# Antibody Fv substitutions against the mercuric reductase HMA domain

Target, the HMA domain of Pseudomonas fluorescens mercuric reductase: MTEITVNGMTCTSCATHVKDALEKIPGVNAAVVSYPESRAQVMADTAVSHNQLLAAIAALGYQGS

Starting Fv, with heavy (HC) and light (LC) chains each numbered sequentially: VH: EVQLVESGGDLVKPGGSLKLSCAASRFTFSRYNISWVRQTPDKRLEWVATIISVENITYYPDSVKGRFTISRDNAKNTLYLQMSSLRSEDTAMYYCARFAQMLLDYWGQGTSVTVSS VL: DVVMTQTPLSLPVSLGDQASISCRSSQSQLDSDGGIMVHWYLQKPGQSPKVLMYKVSNRASGVSDRFSGSGSGTDFTLKISRVEAEDLGVYFCSQVETVKTTFGAGTKLELK

Predicted complex (target, then binder):
């Protein structure tokens, strides 16, 4: 499981968009995203890189680290 | 307040090329996605390119794909749009805008491009 | 691709009138958790577009409470309770899919 800080989310729907974007990455099994905690917890195959996760978050205009 | 200033708009003949610039200030440029949006003479708005903050991945609509290239220089806080194979349909005011939180939240003043014989 | 259809394209008003602008999406914008990425921009004469409303019903900073937004599914509405001279200009609705923004054709709010 990978934990990513996600800045810029302000509502549940923002978190849903982040979850959906992460789960579209081949090899991501599930993502749990919380906007109050500014956090994504991602369960993915070892072949999925950290940068792939960050790029998916960035494409929505949020900021992952 | 975020500041974006476009430049490089000109009169160009069909088939020509032009490079636009957008100078960014008052925010951490390298951490944000920036887009180009154009406004045609009939006042319609069309998104034309985005470059994201991660690995400089780029996105384009089919209308400009293969003809336009968005790029950025984070050391100079500058965004670029290289346009080639220009058509009369590309005549527009070109804006750069910051894309944050699924929103075009700050826009520049625009630079005018006219493609005409 | 999503098409955003605005009506009317021109809206002549007198100052103090109520105004209503409609935006229809060609694809359903399901009403869940208020996270619909439908935004409104105002372009005043001689200026660039500026965020007016975001995520259907949230006013951007500095926007008067005379403005309200609503809608779900395919139909979205912007209302102005009392038009003032500073409200004149072109209103654009938009929708965002990932990085892609699609705009309506605009509604020009102008004096009769």
């Amino acid at each position: 499981m990978t934990e990513i800080t996600v800045n810029g989310m302000t509502c549940t729907s923002c978190a849903t968009h982040v979850k959906d974007a992460l789960e579209k990455i081949p090899g991501v099994n599930a993502a749990v995203v919380s906007y109050p905690e500014s956090r994504a917890q991602v369960m993915a195959d070892t072949a999925v890189s950290h940068n792939q996760l960050l790029a998916a978050i960035a494409a929505l205009g949020y900021q992952g680290s | 307040e975020v500041q974006l200033v476009e430049s490089g708009g000109d009169l160009v003949k069909p088939g020509g090329s032009l490079k636009l610039s957008c100078a960014a200030s008052r925010f951490t440029f390298s951490r944000y996605n920036i887009s180009w949006v154009r406004q045609t003479p009939d006042k319609r708005l069309e998104w034309v390119a985005t470059i994201i903050s991660v690995e400089n991945i780029t996105y384009y609509p089919d209308s400009v794909k293969g003809r336009f290239t968005i790029s950025r220089d984070n050391a100079k806080n500058t965004l670029y749009l290289q346009m080639s194979s220009l058509r009369s349909e590309d005549t527009a005011m070109y804006y750069c805008a910051r894309f944050a939180q699924m929103l075009l939240d700050y826009w520049g003043q625009g630079t005018s491009v006219t493609v005409s014989s | 691709d999503v098409v955003m259809t605005q009506t009317p394209l021109s809206l002549p008003v007198s100052l103090g009138d109520q105004a209503s602008i409609s935006c229809r999406s060609s694809q359903s914008q399901l009403d869940s958790d208020g996270g619909i990425m439908v935004h409104w921009y105002l372009q005043k004469p001689g200026q660039s577009p500026k965020v007016l409303m975001y995520k259907v019903s949230n006013r951007a900073s500095g926007v008067s409470d005379r403005f309200s937004g609503s809608g779900s599914g395919t139909d979205f509405t912007l209302k102005i309770s009392r038009v003032e001279a500073e409200d004149l200009g072109v209103y654009f609705c938009s929708q965002v899919e990932t990085v892609k923004t699609t705009f309506g054709a605009g509604t020009k709010l102008e004096l009769k």

All structures and outcomes here are computed predictions, not laboratory measurements.

## CDR-H2 and the light-chain loops

The first candidate, HC Ile52→Leu, is expected to hurt. In CDR-H2, Ile52 rests against Ala55 and Ala59 on a target helix. Leucine is equally hydrophobic but branches farther from the backbone. No reliable binding pose emerges, so the cause is unclear.

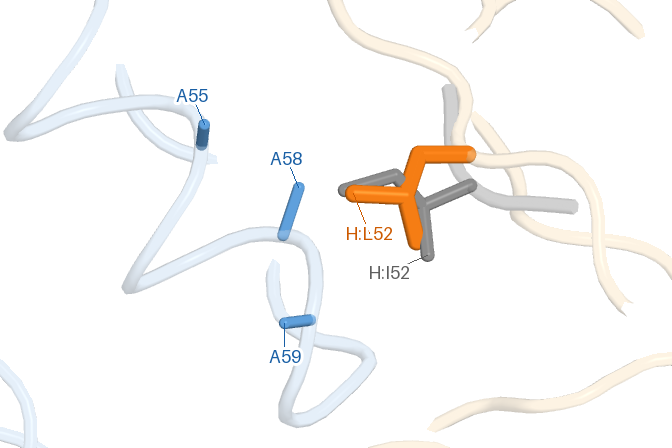
HC Ile52→Leu near target Ala55, Ala58 and Ala59, with the old side chain gray, the new one orange and the target blue. Dashes in these pictures mark polar contacts in a single prediction; only those that persist from model to model count as bonds in the text.

LC Thr98→Val, in CDR-L3, is expected to make no real difference. Valine has much the same shape as threonine and keeps its contacts with target Ala59 and Leu60, although neighboring LC Val99 loses touch with Ala59. The starting design remains the running best.

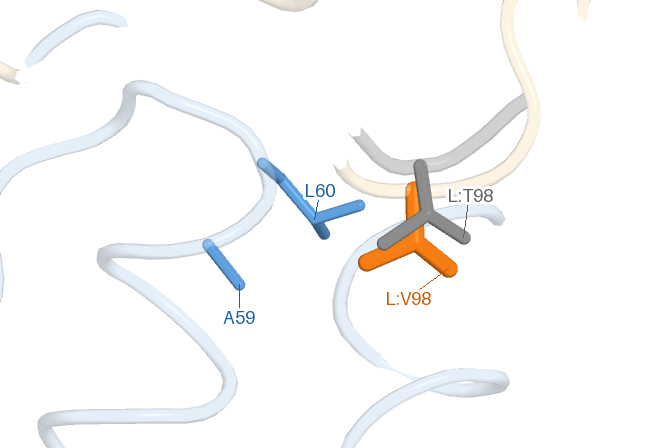
LC Thr98→Val beside target Ala59 and Leu60.

LC Gly35→Asp is expected to hurt badly. This CDR-L1 glycine hydrogen-bonds to target Ser13 through its backbone, and with aspartate the complex cannot be modelled with confidence. The loop may depend on glycine's small size or flexibility.

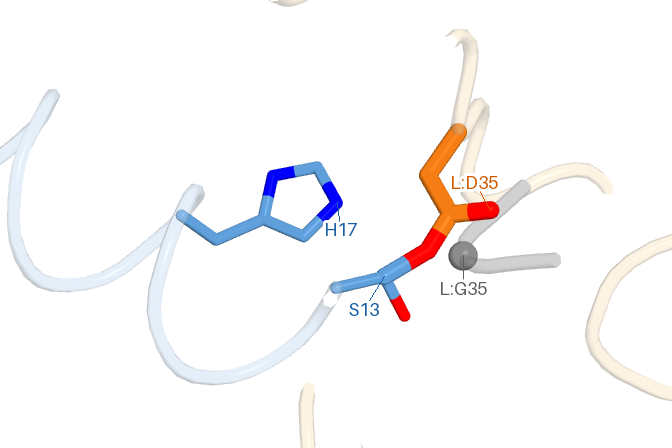
LC Gly35→Asp near target Ser13 and His17.

HC Ile57→Tyr is also expected to hurt. The isoleucine, in CDR-H2, only grazes target Ala55. The bulkier tyrosine leaves the pose uncertain, and so slight an original contact does little to explain why.

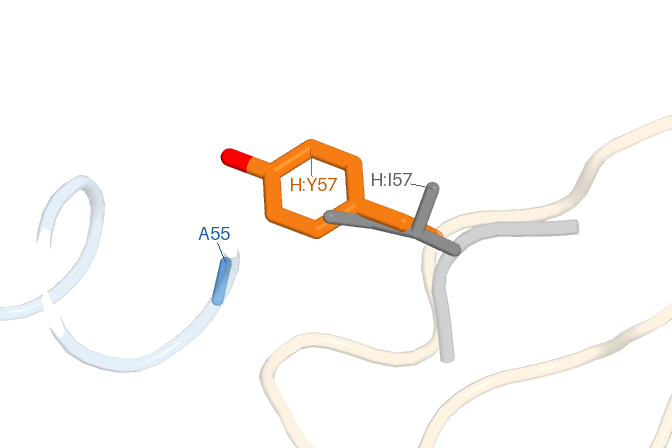
HC Ile57→Tyr near target Ala55.

Combining HC Ile57→Thr + LC Gly35→Thr is expected to hurt. One substitution puts a polar group near target Ala55, and the other adds a branched side chain at the backbone contact with target Ser13. No dependable pose results, and their effects cannot be separated.

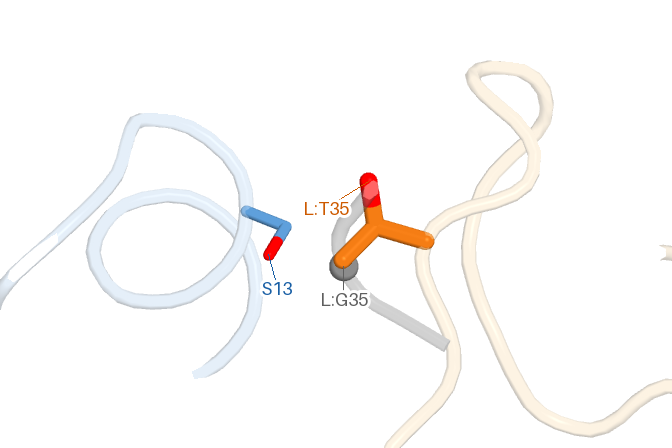
LC Gly35→Thr near target Ser13.

## The heavy-chain loops along target residues 51–64

HC Ser53→Tyr is expected to help, and it becomes the running best. Serine at this CDR-H2 position hardly reaches target Ala58. Tyrosine lies against target Ala58 and Gln63 and hydrogen-bonds to the backbone of Gly64, while HC Tyr32 gives up its contact with Gln63. A long ring with a polar tip appears well suited to spanning the target's helix and adjacent strand.

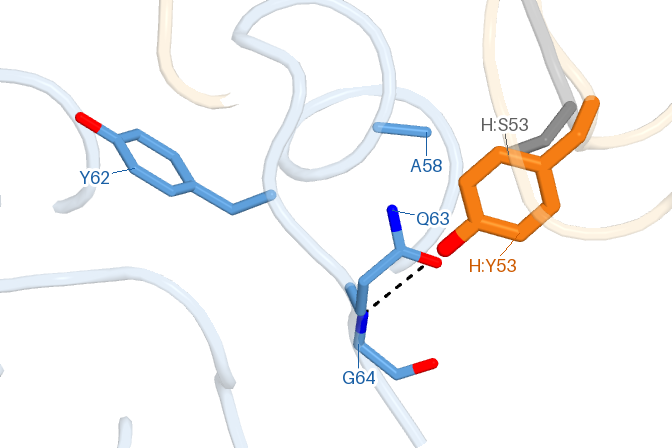
HC Ser53→Tyr with target Ala58, Tyr62, Gln63 and Gly64.

The next candidate, HC Val54→Phe + HC Phe99→Leu, is expected to hurt. In CDR-H2, Phe54 keeps valine's contacts with target Leu54, Ala55 and Ala58 and adds Asn51. In CDR-H3, however, Leu99 makes no lasting contact where phenylalanine covered target Leu60 and Gly61. LC Asp33 gains a contact with target Thr16, but HC Tyr53 loses its bond to target Gly64, and HC Ile52 and Glu55 lose packing along the helix.

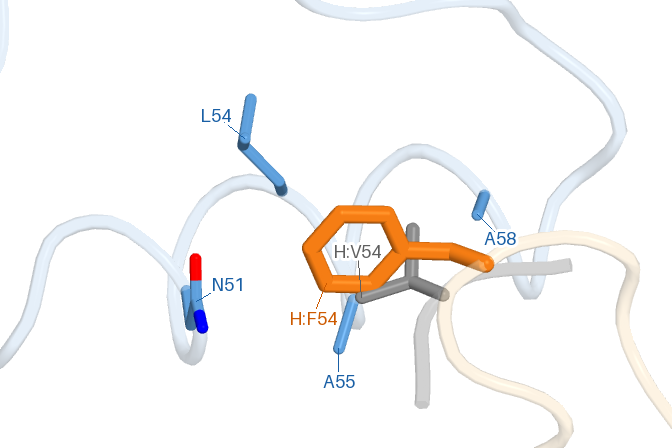
HC Val54→Phe with target Asn51, Leu54, Ala55 and Ala58.

On its own, HC Phe99→Leu is expected to hurt severely, and no trustworthy pose remains. A broad, flat ring probably covers target Leu60 and Gly61 in a way leucine cannot. The milder loss in the preceding candidate suggests that HC Phe54 partly compensated, though it is never tested alone.

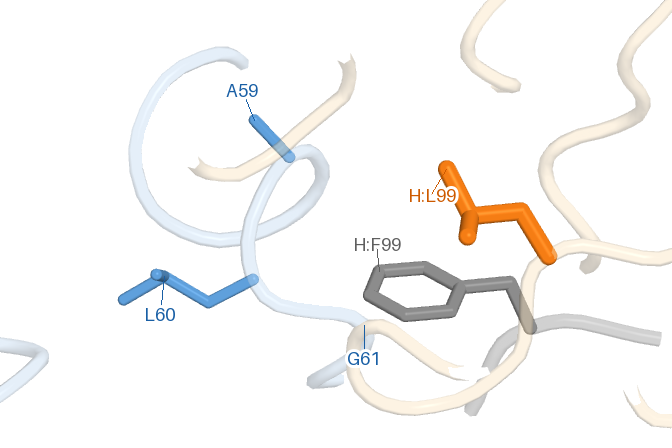
HC Phe99→Leu near target Ala59, Leu60 and Gly61.

HC Asn33→Ser, in CDR-H1, is expected to help greatly and joins Tyr53 in the running best. Both side chains hydrogen-bond to the backbone of target Ala58, so the changes in contact lie elsewhere. LC Val99 gains a main-chain hydrogen bond with target Ala59, HC Tyr32 regains target Gln63, and HC Val54 trades target Ala58 for Asn51. The shorter serine may let the surrounding loops settle closer while preserving the same bond.

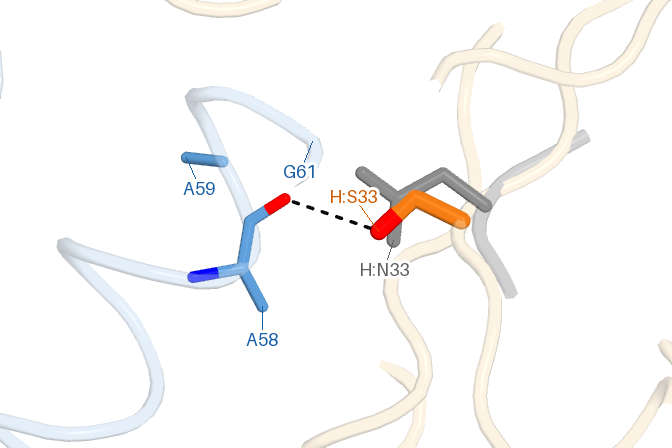
HC Asn33→Ser with target Ala58, Ala59 and Gly61.

## CDR-L1, CDR-L3 and CDR-H1

Applied to this running best, LC Gly35→Asp is expected to hurt. The glycine now has no stable target contact, and aspartate merely brushes target His17. With no direct contact at this position to lose, the cost may lie in loop shape or in accommodating a charge.

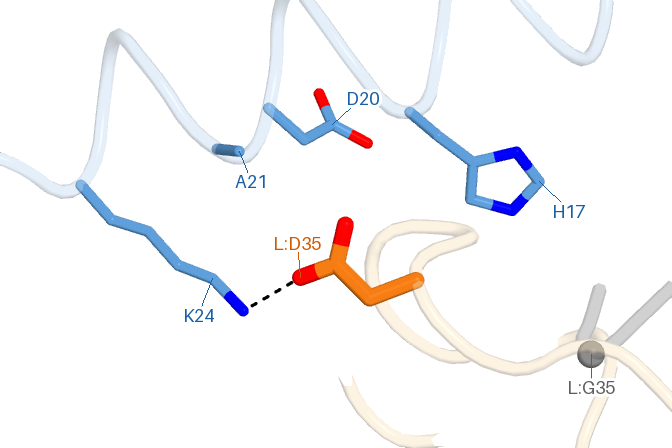
LC Gly35→Asp near target His17, Asp20, Ala21 and Lys24, with the old binder laid onto the new pose.

HC Arg31→Asn + LC Thr98→Val is expected to hurt as well. In CDR-H1, asparagine keeps the backbone hydrogen bond to target Gln63 but lacks the bond that arginine's side chain makes to the backbone of target Gly64. LC Val98 still meets target Ala59 and Leu60. Since that substitution was neutral earlier, the loss of arginine is the likelier cause.

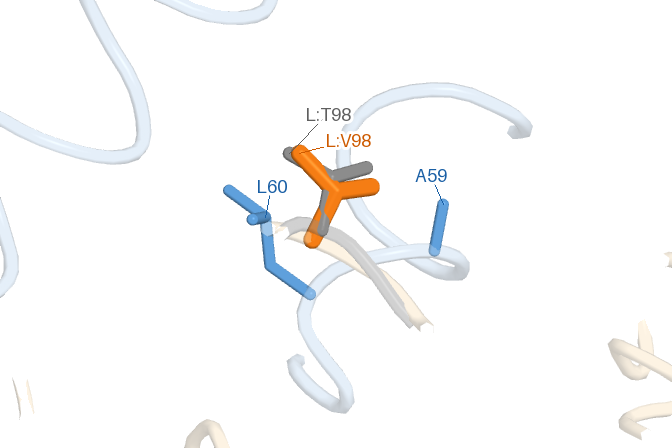
LC Thr98→Val against target Ala59 and Leu60.

The pairing LC Gly35→Asp + LC Thr98→Val is likewise expected to hurt. Unlike the glycine, Asp35 forms backbone hydrogen bonds to target Ser13 and His17, and its side chain touches and hydrogen-bonds to Ser13. Val98 retains threonine's contacts. These contacts do not explain the result, and they show that added hydrogen bonds need not improve a design.

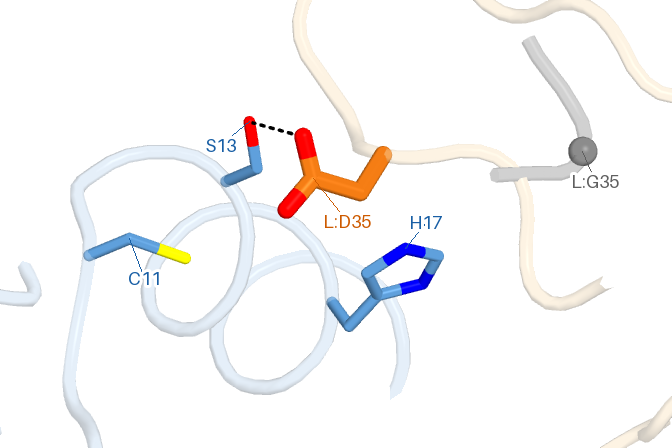
LC Gly35→Asp with target Cys11, Ser13 and His17, with the old binder laid onto the new pose.

## CDR-H2 and its neighbors

HC Tyr53→Phe removes only a hydroxyl, yet it is expected to hurt substantially. The ring still lies against target Ala58 and Gln63, but the hydrogen bonds that tyrosine now makes to the backbone of target Tyr62 and Gly64 disappear. HC Arg31 also loses its bond to Gly64, suggesting that the hydroxyl steadies its neighbors too.

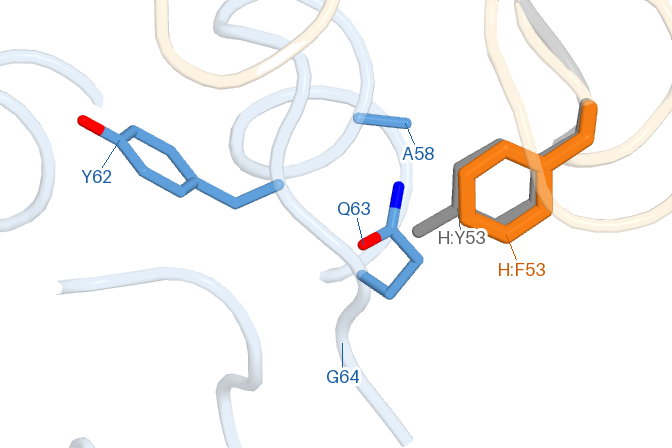
HC Tyr53→Phe with target Ala58, Tyr62, Gln63 and Gly64.

Together, HC Ile52→Leu + LC Val38→Phe are expected to help, and both enter the running best. Ile52 touches target Ala55 and Ala58 at this stage, and leucine adds Ala59, while HC Val54 shifts from target Asn51 back to Ala58. Neither residue at LC position 38, in CDR-L1, holds a target contact, so any effect there is presumably indirect. Leu52 alone was unfavorable in the starting design, and neither substitution can be credited separately here.

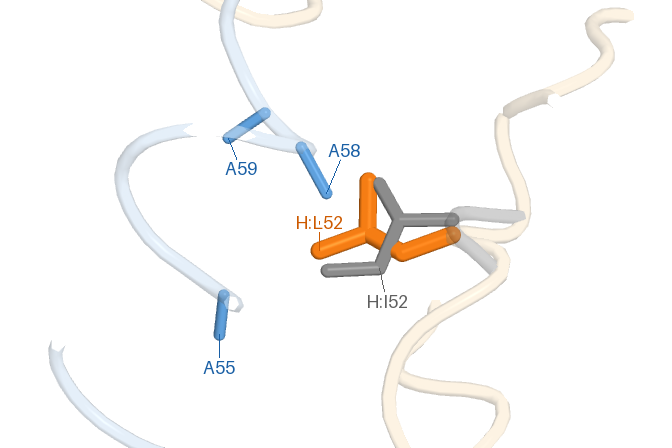
HC Ile52→Leu with target Ala55, Ala58 and Ala59.

HC Tyr53→Ser + HC Ile57→His is expected to hurt. Histidine makes fuller contact with target Ala55 than isoleucine does, but serine only skims target Ala58 and drops the bonds to Tyr62 and Gly64. HC Arg31 is left touching target Gln63 without its hydrogen bonds, and HC Val54 loses Ala58. Removing the tyrosine is the probable cause, although the pair does not isolate it.

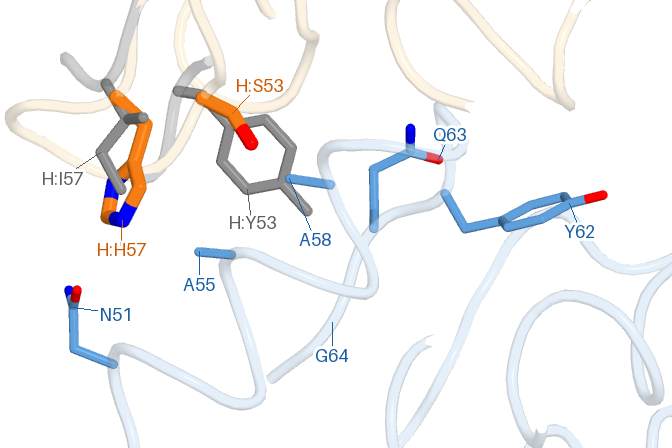
HC Tyr53→Ser + HC Ile57→His with target Asn51, Ala55, Ala58, Tyr62, Gln63 and Gly64.

Tested alone, HC Arg31→Asn is expected to hurt considerably. The backbone bond to target Gln63 again survives while the side-chain bond to Gly64 is lost, and LC Gly34 loses its backbone bond to target Ser13. Asparagine is probably too short to replace arginine's reach.

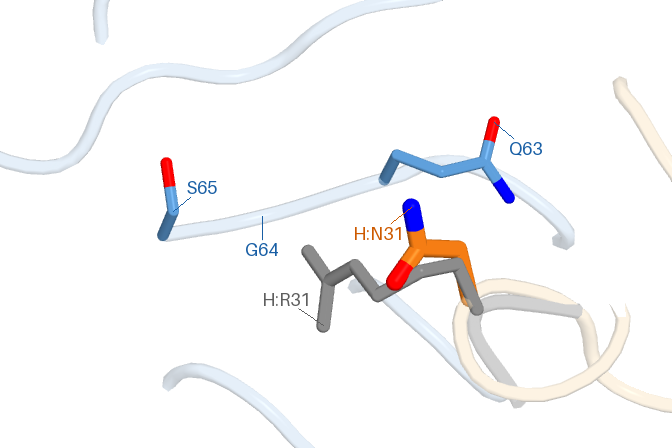
HC Arg31→Asn with target Gln63, Gly64 and Ser65.

HC Tyr53→Leu is expected to hurt a great deal. Leucine keeps the contact with target Ala58 but cannot hydrogen-bond to Tyr62 or Gly64. HC Gln101 gains a bond to the backbone of target Gly8, but HC Arg31 loses target Gly64, LC Gly34 loses Ser13, and LC Thr98 loses Leu60. As with phenylalanine, hydrophobic contact alone appears insufficient.

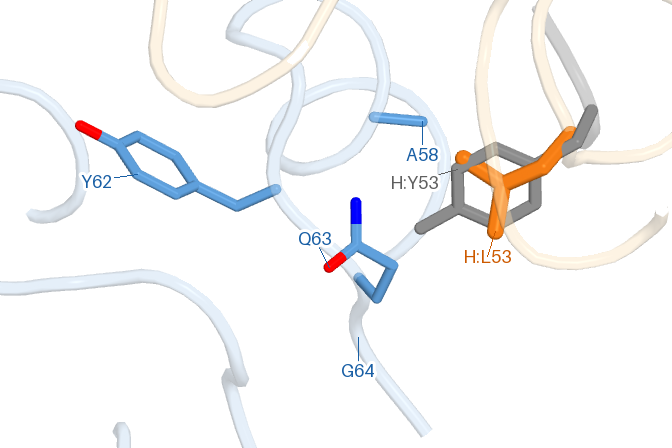
HC Tyr53→Leu with target Ala58, Tyr62, Gln63 and Gly64.

## The whole interface

The best design overall carries HC Asn33→Ser + HC Ile52→Leu + HC Ser53→Tyr + LC Val38→Phe. Its interface is modelled with confidence, and it is predicted to be far better than the starting design.

Final Fv: VH: EVQLVESGGDLVKPGGSLKLSCAASRFTFSRYSISWVRQTPDKRLEWVATILYVENITYYPDSVKGRFTISRDNAKNTLYLQMSSLRSEDTAMYYCARFAQMLLDYWGQGTSVTVSS VL: DVVMTQTPLSLPVSLGDQASISCRSSQSQLDSDGGIMFHWYLQKPGQSPKVLMYKVSNRASGVSDRFSGSGSGTDFTLKISRVEAEDLGVYFCSQVETVKTTFGAGTKLELK

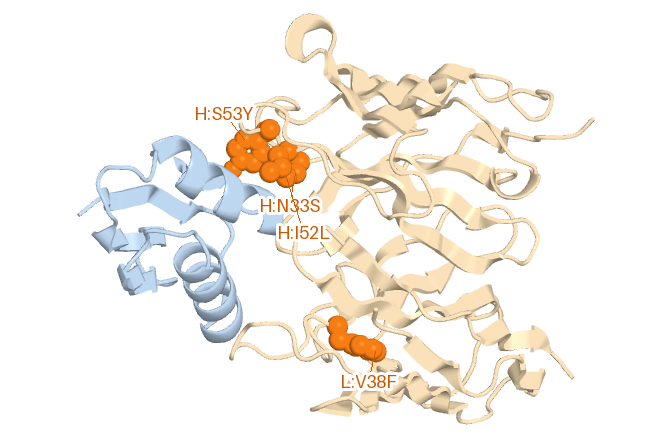
The final complex, with the target pale blue, the binder pale orange and side chains that differ from the start as orange spheres.

The predictions favor a binder that covers the target's alanine-rich helix with hydrophobic side chains and hydrogen-bonds to the exposed backbone from Ala58 to Gly64. The clearest preferences are a small hydrogen-bond donor, serine, at HC 33, a tyrosine with its hydroxyl at HC 53, a long arginine at HC 31, and a phenylalanine ring at HC 99. HC Leu52 and Val54 cover the helix, though Leu52 is supported only alongside LC Phe38 and the other retained substitutions. Threonine and valine perform similarly at LC 98 when compared alone.

HC Glu55, Gln101 and Met102 and LC Gly34, Met37, Lys55 and Val99 also contact the target but are never varied. The predictions favor keeping glycine at LC 35 and isoleucine at HC 57. They argue against aspartate at LC 35, tyrosine at HC 57, leucine at HC 99, and any substitution at HC 31 or 53 that gives up a hydrogen bond to the target's backbone.